Target, a LysM peptidoglycan-binding domain-containing protein from Streptomycetaceae (possibly just one domain of it): MGTEGAYYIVETGDTLYELAQRFGTTVEQLQAWNNIPDPNKIKVGQRLIVRQDQSGYIPFPGAGWFKSQPNSPIISMMGVRLIEEGCSEYGPGGPPSQWNPQHRDSYAMWQRKLGYRGTDADGWPGEKSWTKLRVPSSEVYA

Starting minibinder, 71 residues: MKLEDMTPKQRRRRRRRHLREFRRWSKEFRKFQYEQAKKQGASPKEIARIMAFLTKILKRLLKVMKKKLLQ

The predicted pose of the binder on its target:
């Protein structure tokens, strides 16, 4: 791929969770970029590809990730943001963590709100619409 | 049935039901976020920060949901 990521060298006491918060990404994304199957197995001196995001928002996880219909805290947090933007096809309870048709319908509303139409508003997240949704990591609400 | 076609008693009952569902979902949301953070290696201190953050998010979301229930 043409884009180089920033590097980080693992230090004593680091966890992928703390590093994900620090670099504005997710543990899942760090695992994917670095081919780490067990998030609890990183070593001092290990070189990690990271993305710095000073905003504290979760970067776009990738179209393939959504197509896998994941069960993730990212999905329920996305749903929270969609409700706040008035783009909700969820029931009176909140958005579940498992990707489902309500998530797709709600995201399509967000895409239409941004001006997308047709196949560009099909409810599958894209990078531009995701970035504008501002889905937070824990650090943005300090 | 549309909200505008409901009696005041029906609207109050609907509002109470939706708030119960929101509270139930909120507990499940907090639990899932907590369990995933533990699974992904978060320290106890990091987990405390996450839970405080989630409390702020849930308070804000409750305001949004209450506004919609009054429309």
């Amino acid at each position: 791929m043409g884009t180089e990521g920033a590097y980080y060298i693992v230090e004593t006491g680091d966890t992928l969770y703390e590093l994900a918060q620090r670099f504005g990404t997710t543990v899942e994304q760090l695992q994917a970029w670095n081919n780490i199957p067990d998030p609890n197995k990183i070593k001092v001196g290990q070189r990690l590809i990271v993305r710095q995001d000073q905003s504290g928002y979760i970067p776009f996880p990738g179209a393939g990730w959504f197509k896998s219909q994941p069960n993730s805290p990212i999905i329920s947090m996305m749903g929270v943001r969609l409700i706040e933007e008035g783009c909700s096809e969820y029931g009176p309870g909140g958005p579940p963590s498992q990707w489902n048709p309500q998530h797709r319908d709600s995201y399509a509303m967000w895409q239409r709100k941004l001006g997308y139409r047709g196949t560009d508003a099909d409810g599958w997240p894209g990078e531009k619409s995701w970035t504008k949704l501002r889905v937070p990591s824990s650090e943005v609400y300090a | 049935m549309k909200l505008e076609d409901m009696t005041p008693k029906q609207r109050r009952r609907r509002r109470r039901r939706h708030l119960r569902e929101f509270r139930r979902w909120s507990k499940e949301f907090r639990k899932f976020q907590y369990e995933q953070a533990k699974k992904q290696g978060a320290s106890p201190k990091e987990i405390a920060r996450i839970m405080a953050f989630l409390t702020k998010i849930l308070k804000r979301l409750l305001k949004v949901m209450k506004k919609k229930l009054l429309q």

The site on the target centers on a helical stretch carrying Pro73, Ser76, Met77, Val80, Ile83 and Glu84. Around it are loops: Asn71 and Ser72, a proline- and glycine-rich run from Pro92 to Ser97, and the tail from Pro136 to Ala142. The binder's first helix lies along Pro73 and the Pro92 loop, while its second faces the tail and Glu84.

All structures and effects on binding here are a model's predictions, presumably reasonable guesses but not measurements. Every mutation is in the binder, and each mutant is built on and compared with the reference, meaning the best design so far.

Arg60Glu is computed to be strongly unfavorable. In the starting design, this arginine on the second helix forms a salt bridge with the target's Glu84 and a hydrogen bond to its Tyr141, and rests against both. With glutamate, the model finds no convincing way to dock the binder. The likely reason is that an attraction between opposite charges has become a repulsion between two carboxylates.

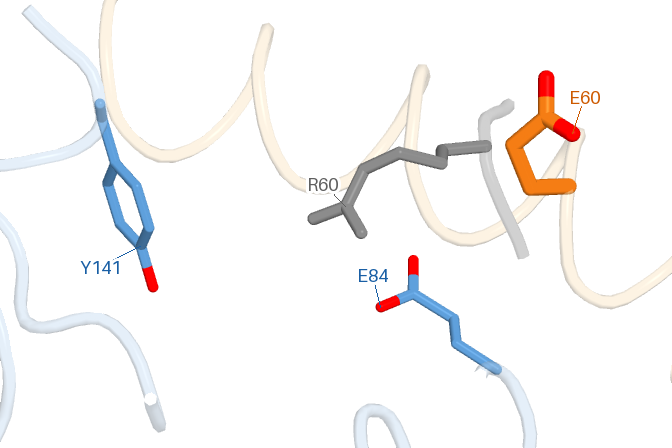
Arg60Glu beside the target's Glu84 and Tyr141, with the old side chain in gray, the new one in orange and target residues in blue. Each close-up shows one of several predicted models, with close polar atoms joined by dashes; the discussion ignores those that don't recur across predictions.

Phe22Tyr is computed to be favorable and becomes the reference. Position 22, on the first helix, only grazes the target's Pro92 and Gly93, both before and after. Tyrosine keeps the ring and adds a hydroxyl, which might suit a partly exposed rim position, but the contacts do not explain the gain.

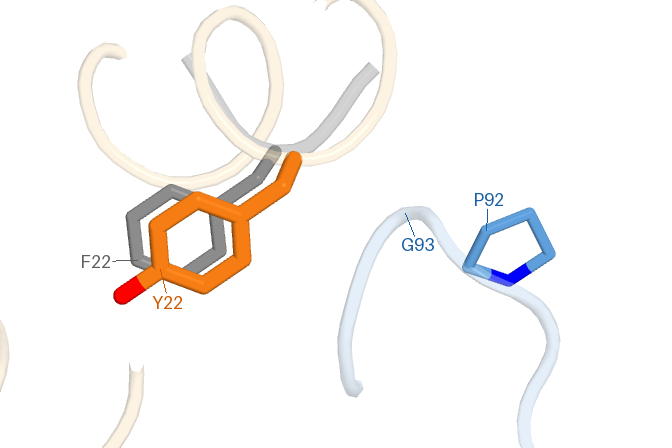
Phe22Tyr near the target's Pro92 and Gly93.

For Phe29Gln with Phe32Leu, the computed effect is strongly unfavorable. Both rings project from the first helix, Phe29 onto the target's Ser76, Met77 and Val80, and Phe32 onto its Asn71, Ser72, Pro73 and Ser97. Neither replacement holds a consistent contact, and the binder moves. Its His18 and Glu21 leave the target's Pro92, its Trp25 leaves Val80, and its second helix finds new partners in the target's Pro73, Ser76 and Met77. The two broad nonpolar faces probably help seat the first helix, though the damage cannot be divided between them.

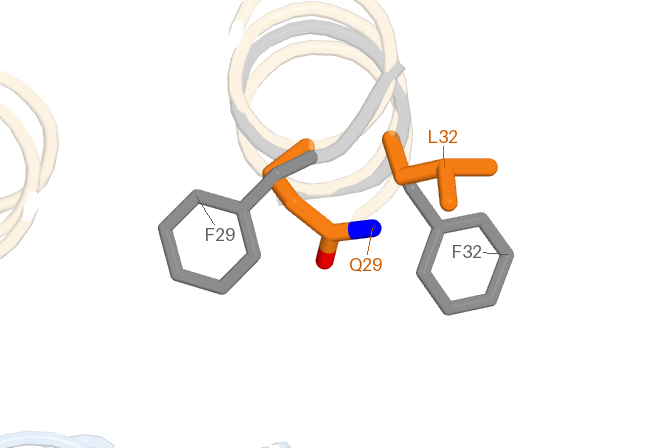
Phe29Gln and Phe32Leu, with the old binder laid onto the new pose and no target residue near enough to draw.

Arg49Leu plus Lys56Arg is computed to be unfavorable. On the second helix, Arg49 only brushes the target's Glu139, whereas leucine settles against its Val140. Position 56 has no lasting contact in either the reference or the mutant. Losing a positive charge near Glu139 could matter, but neither mutation is isolated here, and an added hydrophobic contact evidently does not guarantee a better design.

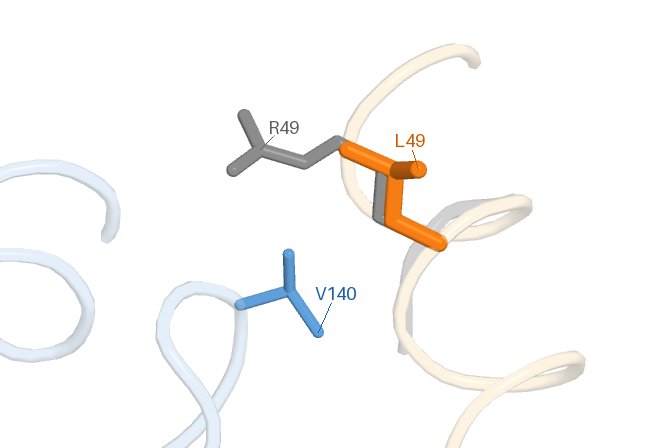
Arg49Leu and the target's Val140, with the old binder laid onto the new pose.

Combining Gln36Met with Arg60Lys gives a large, unfavorable computed change. Position 36, on the first helix, stays against the target's Pro73. Lysine at 60 still reaches the target's Glu84, but the salt bridge is gone. Lysine is a little shorter than arginine and lacks the flat guanidinium group that can engage both carboxylate oxygens, so positive charge alone may not be enough. The methionine could also contribute to the loss.

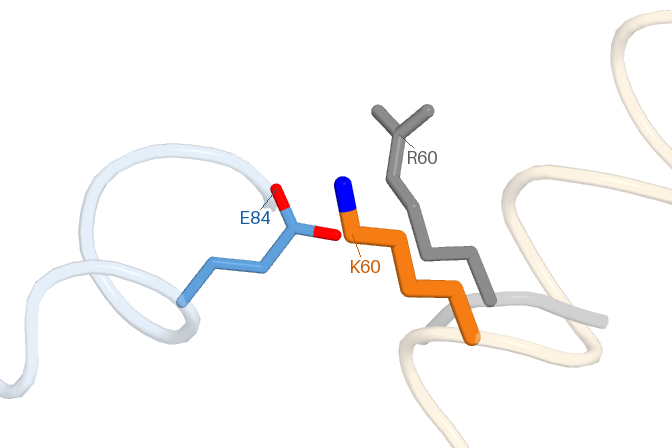
Arg60Lys beside the target's Glu84.

Phe53Lys is computed to be unfavorable. This ring on the second helix lies against the target's Met77, Pro136, Ser137 and Ser138, where the helical stretch meets the tail. Lysine gives up that packing and instead hydrogen-bonds to the backbone of the target's Glu139. An exposed hydrogen bond has to compete with water, so it is probably poor payment for the surface the ring covered.

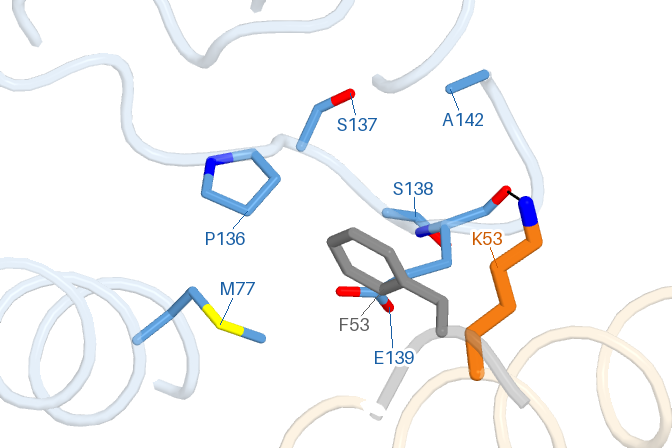
Phe53Lys among the target's Met77, Pro136, Ser137, Ser138, Glu139 and Ala142.

Arg49His is computed to be about neutral, so the reference stands. A glancing contact with the target's Glu139 becomes an equally faint one with its Tyr141. Since histidine is mostly uncharged, this argues against a need for positive charge at 49, and leaves the earlier loss with Arg49Leu and Lys56Arg unexplained.

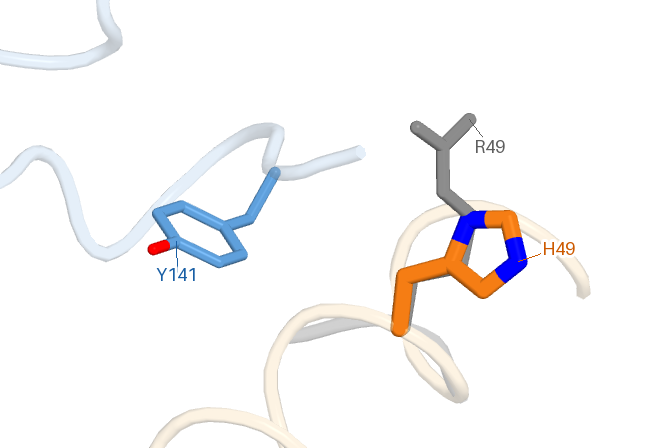
Arg49His near the target's Tyr141, with the old binder laid onto the new pose.

The computed effect of Ser43Phe is strongly unfavorable. Position 43 is in the loop joining the binder's helices, and neither side chain has a stable hold on the target. Even so, the binder shifts: its Trp25 loses the target's Gly93, its Phe29 loses Val80, and its Gln33 loses a hydrogen bond to the Pro73 backbone. Serine just ahead of a helix often caps it by accepting a backbone hydrogen bond, which phenylalanine's side chain cannot do, so the trouble may begin in the binder's own fold.

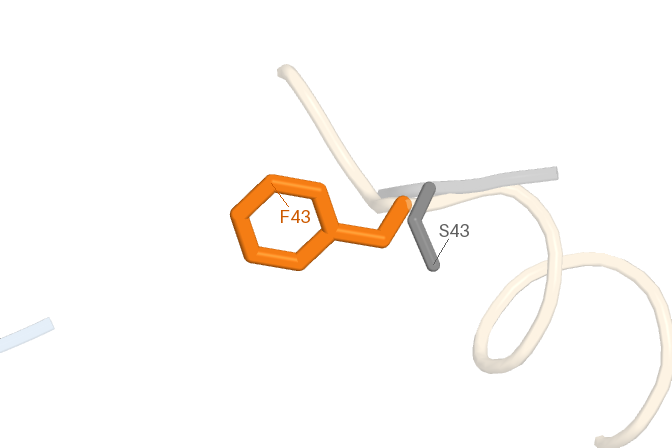
Ser43Phe, with the old binder laid onto the new pose and no target residue within drawing range.

Glu21Arg together with Val64Gly is also computed to be strongly unfavorable. In the reference, Glu21 on the first helix leans on the target's Pro92, and Val64 on the second lightly touches its Ile83 and Glu84. The mutant has no reliable docked position. Arginine adds positive charge to an already very basic helix, and glycine both removes a side chain and tends to destabilize helices. Either or both could be responsible.

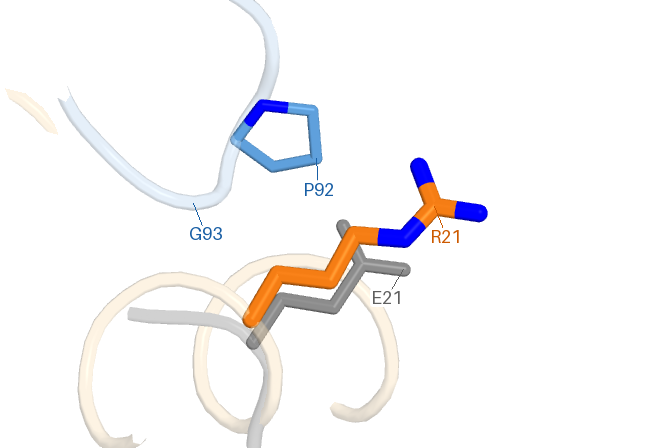
Glu21Arg near the target's Pro92 and Gly93, with the mutant laid onto the earlier design's pose.

Gln33Asn with Gln36Tyr is computed to be favorable, and both mutations join Phe22Tyr in the reference. These positions are about a turn apart on the first helix, and both contact the target's Pro73 before and after. The shorter asparagine drops the hydrogen bond to the Pro73 backbone, and elsewhere the binder's Met65 leaves the target's Pro92. Aromatic rings stack well on proline, so Tyr36 is a plausible source of the gain, but the credit belongs to the pair.

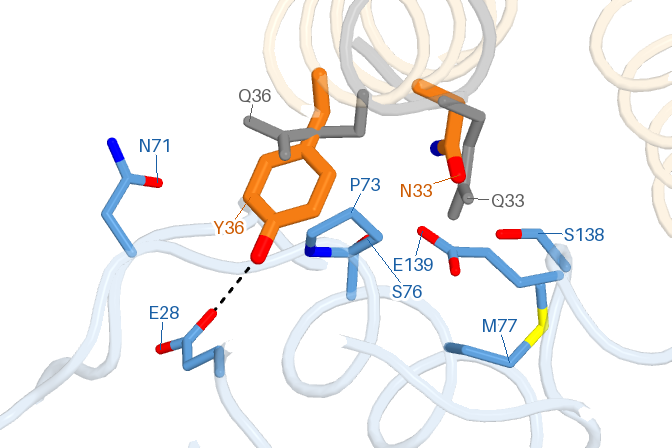
Gln33Asn and Gln36Tyr with the target's Pro73 and surrounding residues, including Asn71, Ser76 and Met77.

Pairing Glu21Asp with Phe32Gly has a strongly unfavorable computed effect. Aspartate only skims the target's Pro92 and Gly93, where glutamate sat against Pro92. Glycine retains just a trace of contact with the target's Pro73, where the ring had covered Asn71, Ser72, Pro73 and Ser97. The binder shifts, and its Met65 returns to the target's Pro92. This is the second time the pose moves when Phe32 is replaced, which suggests an anchoring role, although another mutation is present both times.

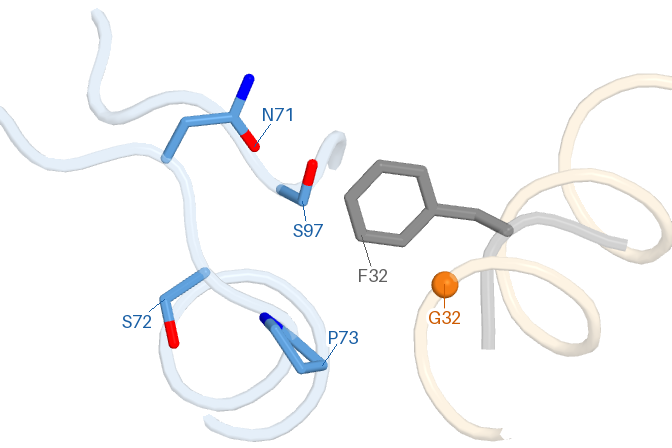
Phe32Gly beside the target's Asn71, Ser72, Pro73 and Ser97.

Ile57Val plus Val64Ile, both on the second helix, is computed to be unfavorable. The smaller side chain at 57 contacts the target's Val80 instead of Met77, while position 64 lies against its Glu84 either way. The binder's Arg49 also loses contact with the target's Ala142. The pair merely moves one carbon from one position to another, so the fit along this helix seems sensitive to shape as well as hydrophobicity.

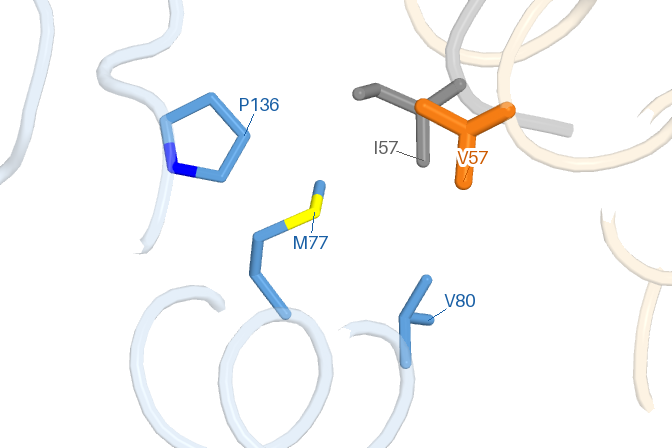
Ile57Val with the target's Met77, Val80 and Pro136.

On its own, Arg60Met is computed to be strongly unfavorable. The salt bridge to the target's Glu84 dwindles to a slight touch, and the binder's Arg49 again lets go of the target's Ala142. Methionine is long and flexible but uncharged, so the loss needs no repulsion to explain it. Taken with the glutamate and lysine mutants, this points to the arginine–carboxylate pairing itself as what matters.

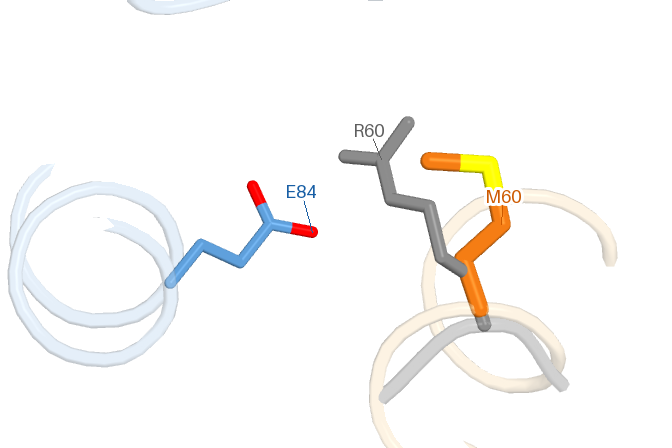
Arg60Met and the target's Glu84, with the old binder laid onto the new pose.

Gln40Glu makes essentially no computed difference and is not kept. In the reference, Gln40, near the end of the first helix, has no persistent partner, and glutamate just reaches the target's Tyr17 and Val27. The binder's Tyr36 gains contact with the target's Glu28, while its Ile50 loses Ser138. This looks like an edge position with room for a negative charge.

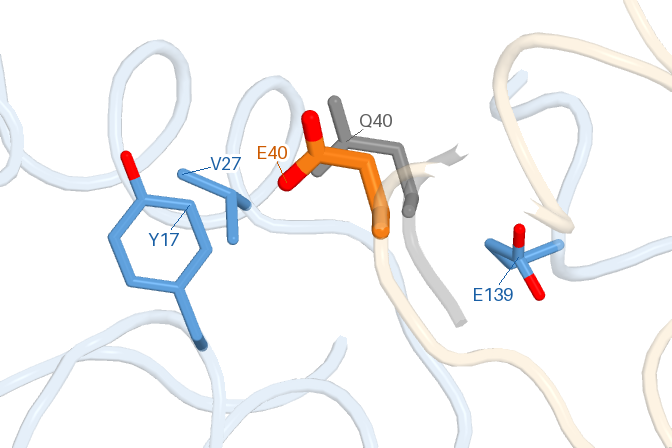
Gln40Glu near the target's Tyr17, Val27 and Glu139.

His18Tyr with Leu61Val comes out as unfavorable in the computation. Position 18, on the first helix, stays on the target's Pro92. On the second helix, Leu61 spans the target's Val80 and Ile83, but valine reaches only Val80. Elsewhere the binder's Ala37 and Ala42 meet the target's Tyr17, its Ile50 loses Ser138, and its Glu46 comes close to the like-charged target residue Glu18. Thinner packing and that repulsion may both count, and an effect of the tyrosine cannot be excluded.

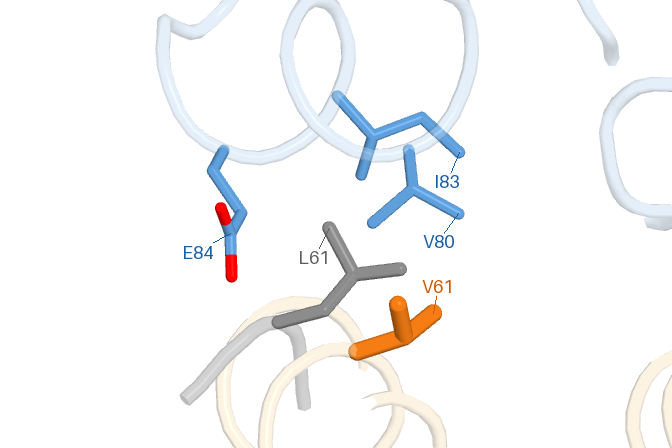
Leu61Val facing the target's Val80, Ile83 and Glu84.

Glu21Asp combined with Phe53Tyr is computed to be strongly unfavorable. Aspartate keeps the contact with the target's Pro92 this time. Tyrosine retains the target's Pro136, Ser138 and Tyr141 but loses its Met77 and Ser137, and new contacts from the binder's Met65 to Ile83 and Leu69 to Pro92 do not compensate. The hydroxyl may fit poorly where phenylalanine nestles against methionine. However, aspartate is a weak helix former and appears in both this and the Phe32Gly mutant, so it could share the blame.

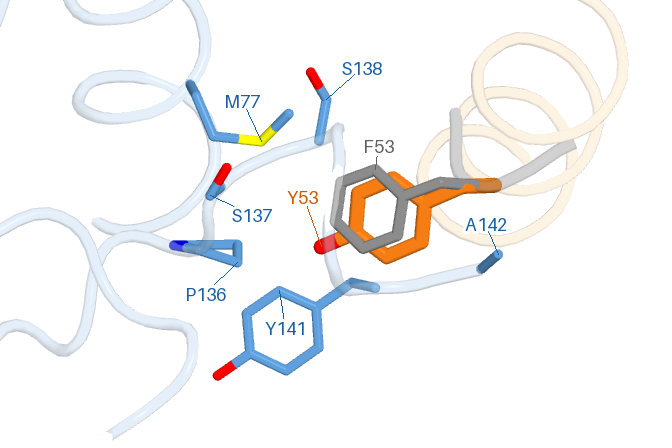
Phe53Tyr among the target's Met77, Pro136, Ser137, Ser138, Tyr141 and Ala142.

The best design overall carries Phe22Tyr, Gln33Asn and Gln36Tyr. It is computed to be much more favorable than the start, and its interface is predicted with confidence.

Final sequence: MKLEDMTPKQRRRRRRRHLREYRRWSKEFRKFNYEYAKKQGASPKEIARIMAFLTKILKRLLKVMKKKLLQ

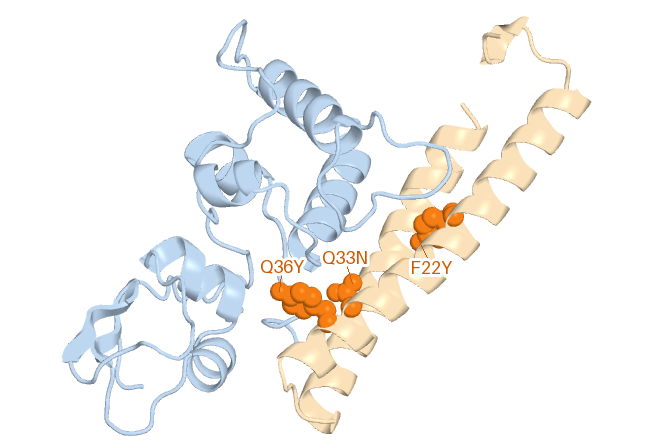
The whole final complex, with the target in pale blue, the binder in pale orange and the side chains that differ from the start as orange spheres.

For this target, the predictions favor a binder that pairs one salt bridge with closely fitted aromatic and aliphatic packing. The clearest preferences are on the second helix: arginine at 60 for the target's Glu84, and phenylalanine at 53 between its Met77 and tail. Ile57 against the target's Met77, Leu61 against its Val80 and Ile83, and Val64 by its Glu84 are worth keeping, though that evidence comes from double mutants.

On the first helix, the predictions favor rings over the target's prolines and neighboring residues. The binder's Phe29 covers the target's Ser76, its Phe32 and the Asn33/Tyr36 pair surround Pro73, and its Tyr22 sits at the rim by Pro92. The binder's Trp25 lies on the target's Val80 and Gly93 to Pro95, hydrogen-bonding to the Pro95 backbone, but is never mutated, so its importance is inferred from structure alone.

Binder positions 40 and 49 each tolerate a substitution. The predictions argue against losing the salt bridge at 60, shrinking the central hydrophobic side chains, putting a polar group at 53, or placing a bulky ring at loop position 43. Every mutant that replaces the binder's Glu21 also fares worse, always alongside another mutation, so leaving it alone is the cautious choice.